A minibinder for a macro domain-containing protein

The surface covered by the binder on this macro domain-containing protein is largely hydrophobic, with exposed strands at its center and helices and loops on either side.

Target sequence: MNGVQFVFVFGSNLAGRHGKGAALYAKQHFGAEYGVGVGRTGNAYAIPTKDRELRTLSLEVVEEGIKAFIEYARERAREAPYEIFILTPIGCGLAGHAKANIAEIFKRLSLPENVLLSNTWVTD

Starting binder, 63 residues: DEDFYEENAKKIIKRFEKIMGDEIFDELKEKYGKGLSKSKFAIFLAKYLSKKKDNEFILDFLR

This is the structural model for those sequences.
Amino acid sequence: MNGVQFVFVFGSNLAGRHGKGAALYAKQHFGAEYGVGVGRTGNAYAIPTKDRELRTLSLEVVEEGIKAFIEYARERAREAPYEIFILTPIGCGLAGHAKANIAEIFKRLSLPENVLLSNTWVTD
Amino acid sequence: DEDFYEENAKKIIKRFEKIMGDEIFDELKEKYGKGLSKSKFAIFLAKYLSKKKDNEFILDFLR
């Protein structure tokens, strides 16, 4: 059995500062790169939820980043079968979107089979 | 909203079964899956599959 490769999916700012919260954690541990605010670096994938000035992006703009992630994950499901994306509730921390509003976007777009929702989506 | 989390859990559990194989999957489901929601079982399987790397950093998001 080949090993599973986890890819950490986190909410970013477009400047790629990764200075706090999940983004800092991604830079420290999963290969998120300073200066890269969108897409895969190492074993991290950035979905922008704040602009370069750290202001919250609208849900419409966040949805565009979500669509790009889902398309990418679908491609990876075929090309890299042991990759598993760990999806955090992007946009729901410092960016201030309600989890329900972000979850509705993912529900409408449908998650591929290689995406696991982190515990931080639910309040067990 | 529970439908969203359970639907996602059902999909990822099938993926994990493919990765680990039916024999190991069936054993884990029988031994540890009883009494867990699908979401919690999916997290359990992710933790099990992470053991090869001993990656404690992932565990902060799989609790």

Binder helix 1 ran from the target's F106, L111, L117 and W121 across to its I84. Helix 3 covered the target's strand residues F6 and L116, and helix 4 lay against its F8, Y25 and F30. All structures and binding effects described here were computed, and none was measured experimentally.

The first variant, F16L/I58V/F61H, made the modelled interaction much weaker. In helix 4, I58 had packed against the target's F6, F30 and I86, and F61 against its F8, Y25 and T88. Neither the shorter valine nor the more polar histidine held a steady contact, while L16 still reached target I84. Lost hydrophobic cover under helix 4 was the likely cost.

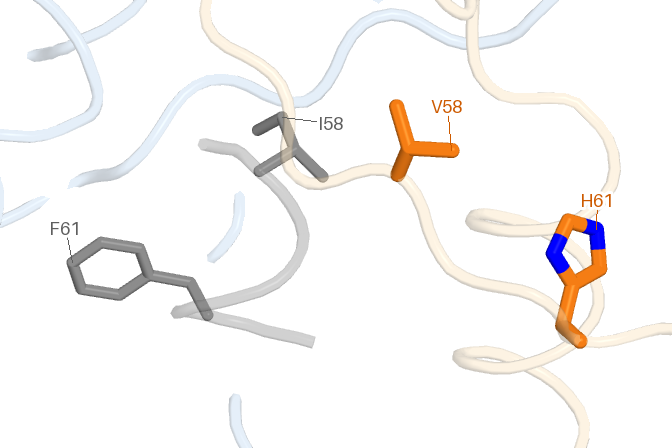
F61H and I58V, with the old binder laid onto the new pose, old side chains gray and new ones orange; target residues, blue in close-ups, are too distant to be drawn. In every panel, a dashed line is a polar contact in that particular model; the text goes by what most predictions agree on, which may be fewer bonds.

S50A/F57E was computed to be strongly favorable and was carried forward. A50 in helix 3 kept serine's contact with target F6, plausibly a better partner for a methyl than a hydroxyl. E57 in helix 4 kept the backbone hydrogen bond to target Y25 and the packing on H29 and F30, but no longer packed on Y25. Binder F61 gained the target's I86 and S118 while losing its bond to N119, suggesting that helix 4 had resettled.

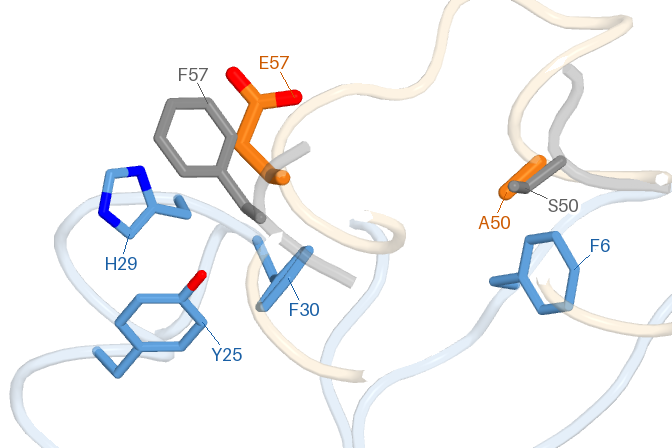
F57E and S50A with target F6, Y25, H29 and F30.

N8Q/F16Q, in helix 1, was expected to reduce affinity sharply, and the variant could not be placed reliably on the target. N8 had hydrogen-bonded to the backbone of target V115, and F16 had covered target I84. A polar amide may have been a poor substitute for that ring.

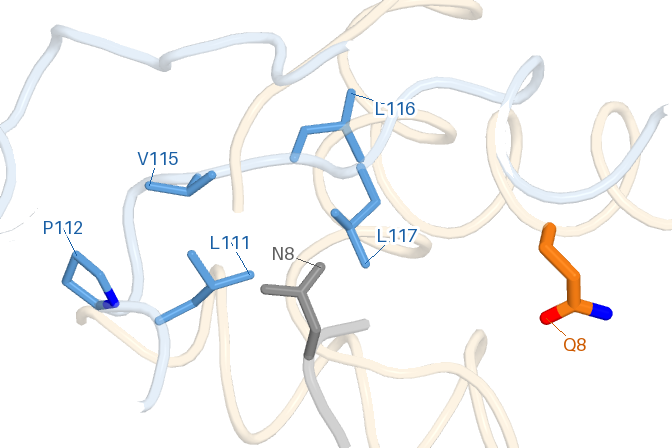
N8Q laid onto the earlier design's pose, with target L111, P112, V115, L116 and L117.

With D1L/N8Q/R63K, the modelled interaction got stronger, and this became the best design so far. D1 had made no lasting contact, whereas L1 lay against the target helix at A100, A103 and E104. The longer Q8 kept the bond to target V115 and added one to the P112 backbone, along with packing on L111. At the other terminus, K63 bonded through its backbone to target N119, which R63 had only grazed. The gain could not be assigned to one change, but Q8's presence here cast suspicion on F16Q in the preceding variant.

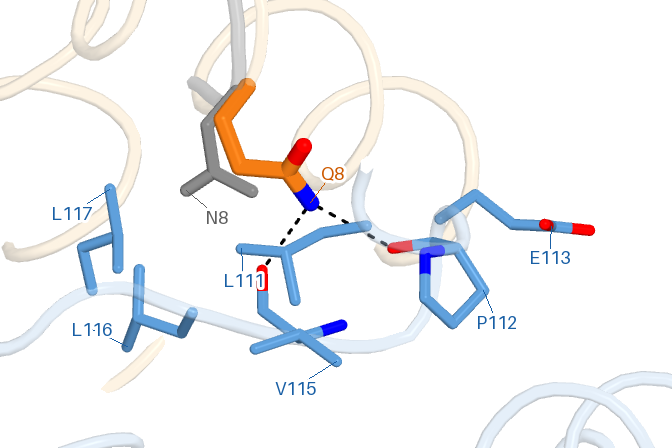
N8Q with target L111, P112, E113, V115, L116 and L117.

Y5I/I12F weakened the modelled interaction. I5 retained tyrosine's target partners, L117, W121 and V122. F12, in the middle of helix 1, kept the target's I84 and L116 but gave up N114 and V115, and binder F16 lost I84. The larger ring may have crowded its neighbor.

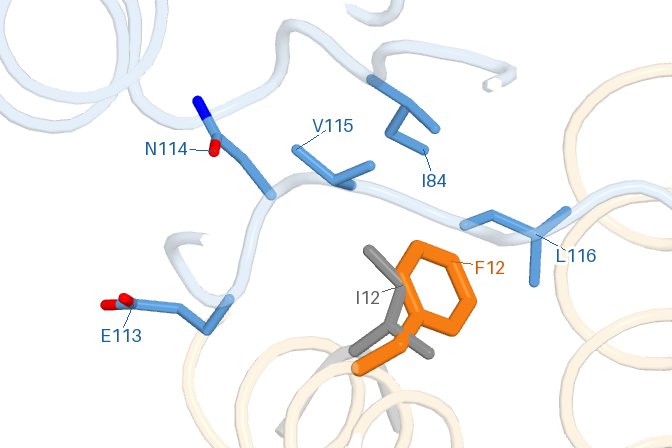
I12F with target I84, E113, N114, V115 and L116.

F4M/I58L was computed to be unfavorable. Near the start of helix 1, the flexible M4 gained target A103 but lost L111. L58 added target I86, yet binder A46 and A50 came off target F6, so the altered branching may have disturbed helix 3.

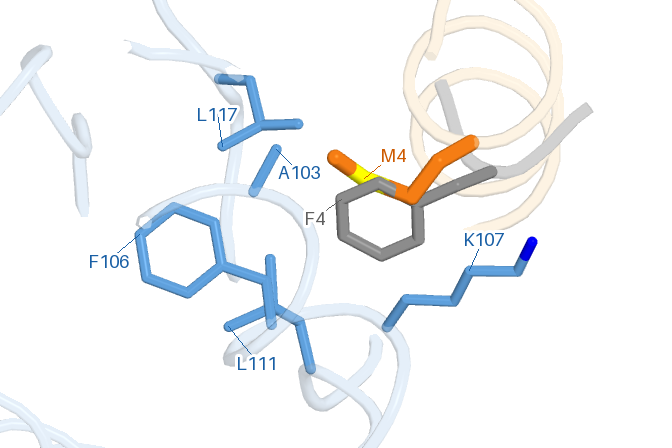
F4M with target A103, F106, K107, L111 and L117.

For K11R/I24L/L49R, predicted affinity fell steeply and no reliable pose emerged. K11 had bonded to the backbone of target L111, I24 in helix 2 had no stable target contact, and L49 in helix 3 had covered target V4 and F6. Putting a charge on that hydrophobic patch was one plausible cause.

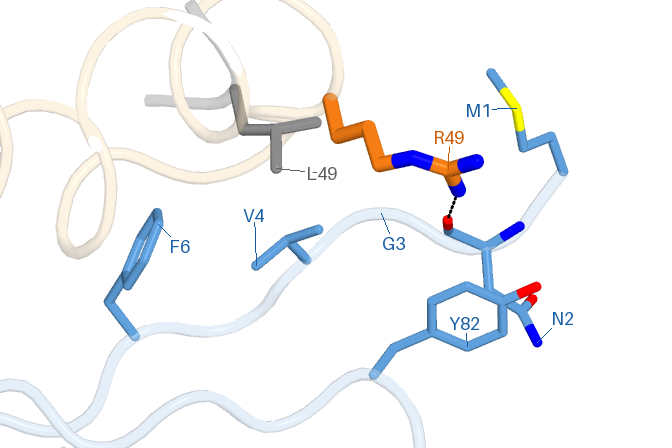
L49R with target M1, N2, G3, V4, F6 and Y82.

F4W/I12F was expected to reduce affinity. W4 kept phenylalanine's partners and added the target's A103 and W121, but binder L1 lost A100 and A103, as though displaced. F12 again gave up target N114 and V115, and binder F16 again left I84.

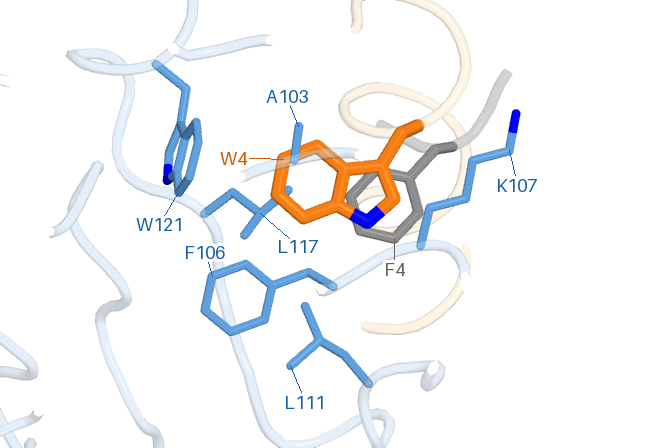
F4W with target A103, F106, K107, L111, L117 and W121.

L1M/Y5I/I12F left the modelled interaction about unchanged and was not kept. The binder's new methionine touched target K99 and A103 instead of A100, A103 and E104. I5 held only target L117, and F12 showed its earlier losses. Comparison with Y5I/I12F suggested that L1M compensated in this background, though the contacts did not show how.

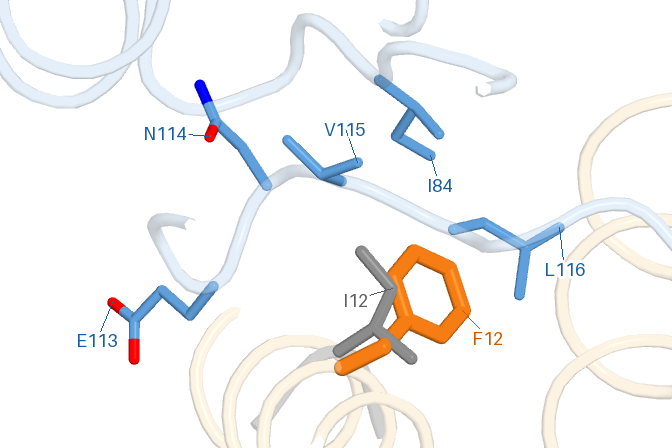
I12F with target I84, E113, N114, V115 and L116.

The modelled interaction got weaker with F4W/K29Y. Position 29, in helix 2, had no steady target contact before or after. W4 again reached the target's A103 and W121 while binder L1 lost A100 and A103, so the larger ring seemed to trade contacts with its neighbor.

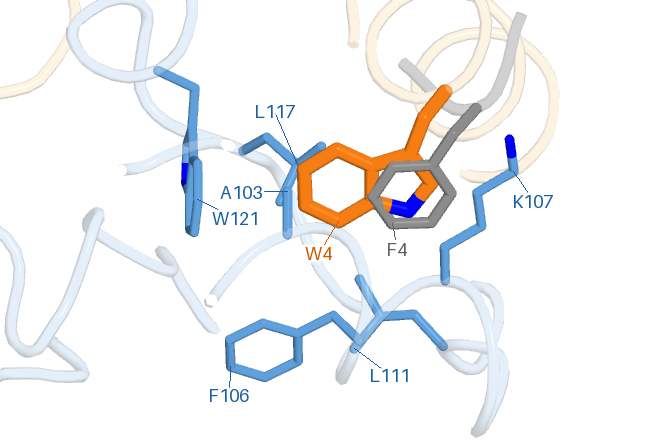
F4W with target A103, F106, K107, L111, L117 and W121.

I12F/Y32E was computed to be highly unfavorable. F12 once more lost target N114 and V115, and binder F16 lost I84. Neither residue at position 32 in helix 2 engaged the target, so the contacts did not explain the size of the drop. Y32 may have supported the binder's own fold.

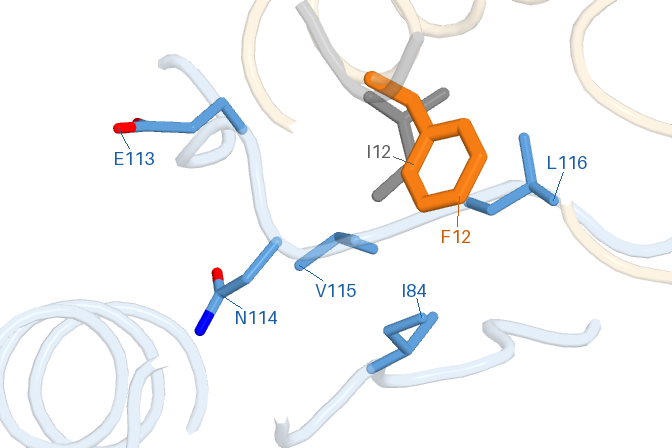
I12F with target I84, E113, N114, V115 and L116.

Y5I/E57Y/I58L brought a large fall in predicted affinity. The smaller I5 lost target V122, Y57 lost target F30, and although L58 added target I86, binder I43 came off L116. Reshaping both ends of the interface may have loosened its center.

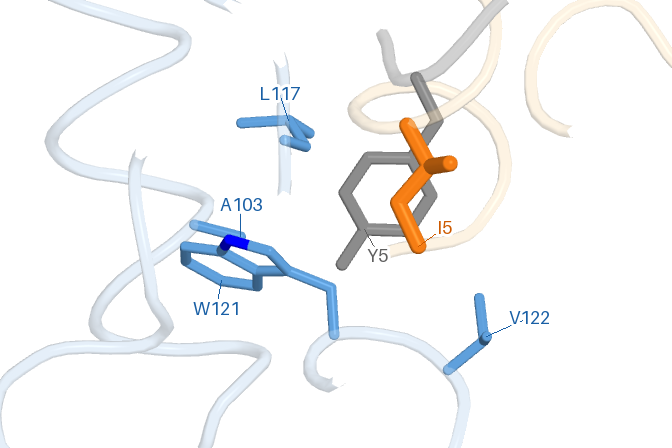
Y5I with target A103, L117, W121 and V122.

Q8N/I58F also made the modelled interaction far weaker. The shorter N8 kept its bond to target V115 but no longer reached P112 or L111. F58 added the target's V7, F8 and I86 to isoleucine's F6 and F30. That wider contact evidently did not make up for the shorter amide, or itself came with crowding.

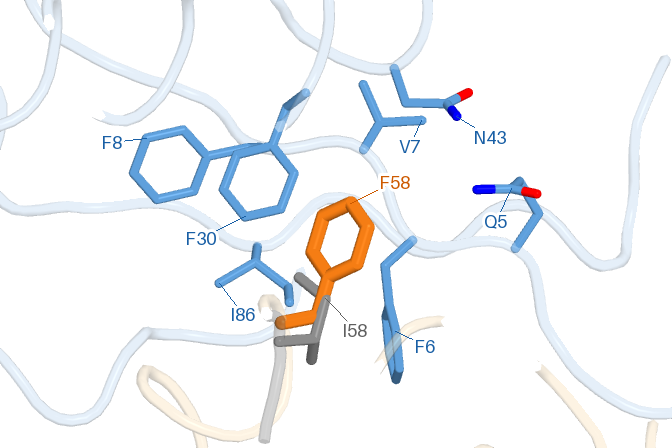
I58F with target F6, V7, F8, F30 and I86.

F4Y/L49F/K63R had essentially no effect on predicted affinity and was set aside. Y4 kept the target's F106 and K107 but lost L111 and L117, perhaps because its hydroxyl suited those leucines poorly. F49 extended to the target's M1 and G3, and R63 kept the backbone bond to N119. Gains and losses may have cancelled.

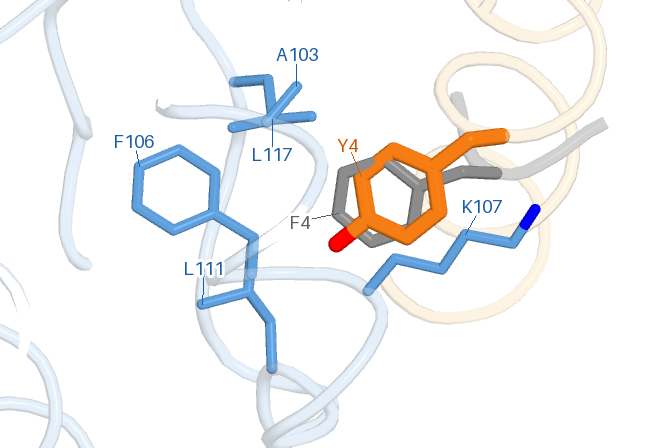
F4Y with target A103, F106, K107, L111 and L117.

A42F/I43F was expected to reduce affinity greatly, leaving no dependable pose. In helix 3, A42 had just brushed target L116, and I43 had fitted against L116, S118 and N119. There was probably too little room for a pair of rings.

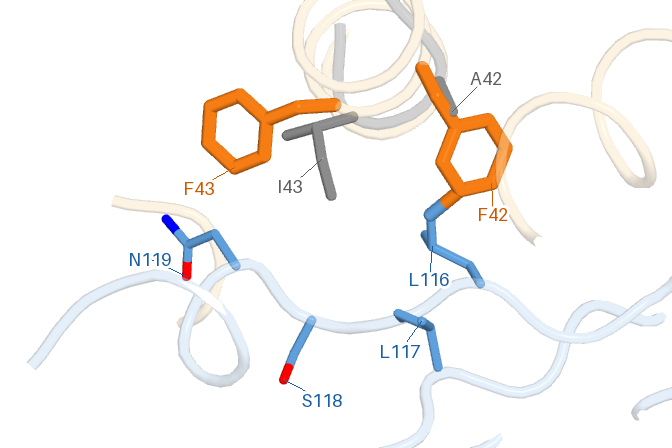
I43F and A42F with target L116, L117, S118 and N119.

With K53N/L62T, the modelled interaction weakened greatly. N53, in helix 3, gained a hydrogen bond to the backbone of target V4, which lysine had hardly touched. However, T62 lost leucine's backbone bond to target N119, binder I43 lost S118 and N119, and binder F61 lost I86. Threonine favors helices less and may have unsettled the end of helix 4.

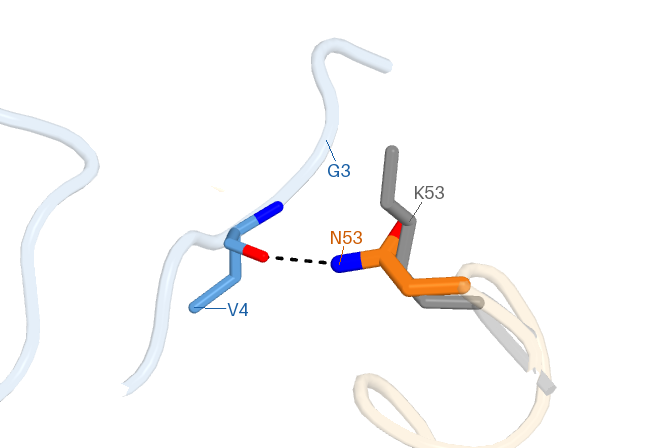
K53N with target G3 and V4.

Q8M/K53W/F61L was computed to be unfavorable. M8 still packed on the target's L111 and L117 but had no amide to bond with the P112 and V115 backbone. L61 exchanged target T88 and S118 for F30. W53 spread over the target's first residues, M1 to V4, apparently without offsetting the losses.

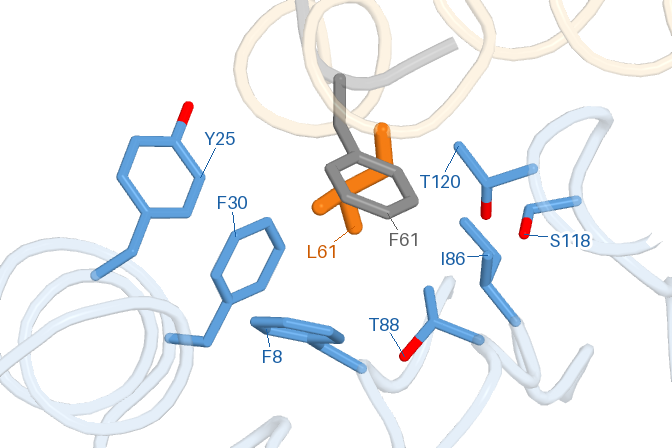
F61L with target F8, Y25, F30, I86, T88 and S118.

Y5R/Q8E lowered predicted affinity. R5 kept the target's L117 and V122 but lost W121. E8 retained glutamine's packing without its hydrogen bonds, as expected if those bonds went to backbone carbonyls, to which a carboxylate cannot donate.

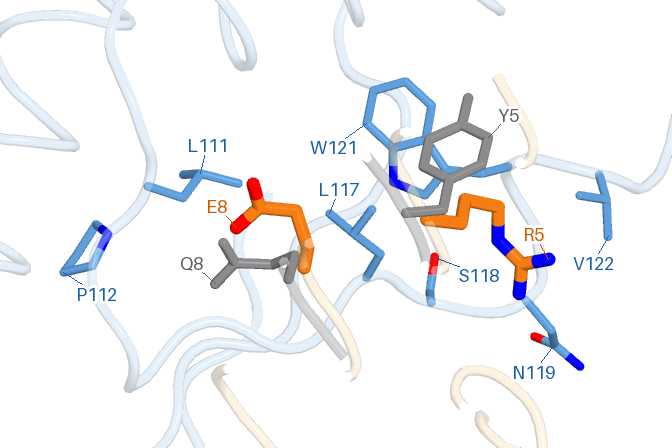
Y5R and Q8E with target L111, P112, L117, W121 and V122.

The best design overall combined S50A/F57E with D1L/N8Q/R63K. Its modelled interaction was much stronger than that of the starting binder, and its interface was predicted with confidence.

Final sequence: LEDFYEEQAKKIIKRFEKIMGDEIFDELKEKYGKGLSKSKFAIFLAKYLAKKKDNEEILDFLK

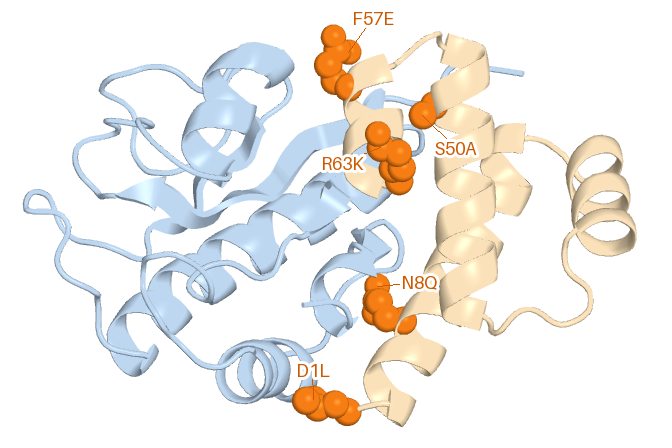
The final complex, with the target pale blue, the binder pale orange and side chains that differ from the start as orange spheres.

Because changes always came in groups, the preferences at single positions remain inferences. On helix 1, the predictions favor a hydrophobic residue at binder position 1 beside target A103, phenylalanine at 4 against L111 and L117, and tyrosine at 5 against W121. They favor glutamine at 8 as a donor to the P112 and V115 backbone, and isoleucine at 12 with phenylalanine at 16 over I84. Binder K11 and R15, never tested in isolation, supplied polar contacts along the target's L111 to E113 loop, including a salt bridge from R15 to E113.

On helices 3 and 4, the predictions favor compact side chains at binder positions 42 and 43 beside target L116, and nonpolar ones at 46, 49 and 50 over F6. They favor glutamate at 57 near target H29, isoleucine at 58 and phenylalanine at 61 on the aromatic patch, and leucine at 62, where the binder's backbone meets N119. They argue against polar or charged replacements at 16, 49 and 61, losing the donor at 8, and added bulk at 42, 43 or, in most combinations, 12. Larger side chains often touched more of this target without improving predicted affinity.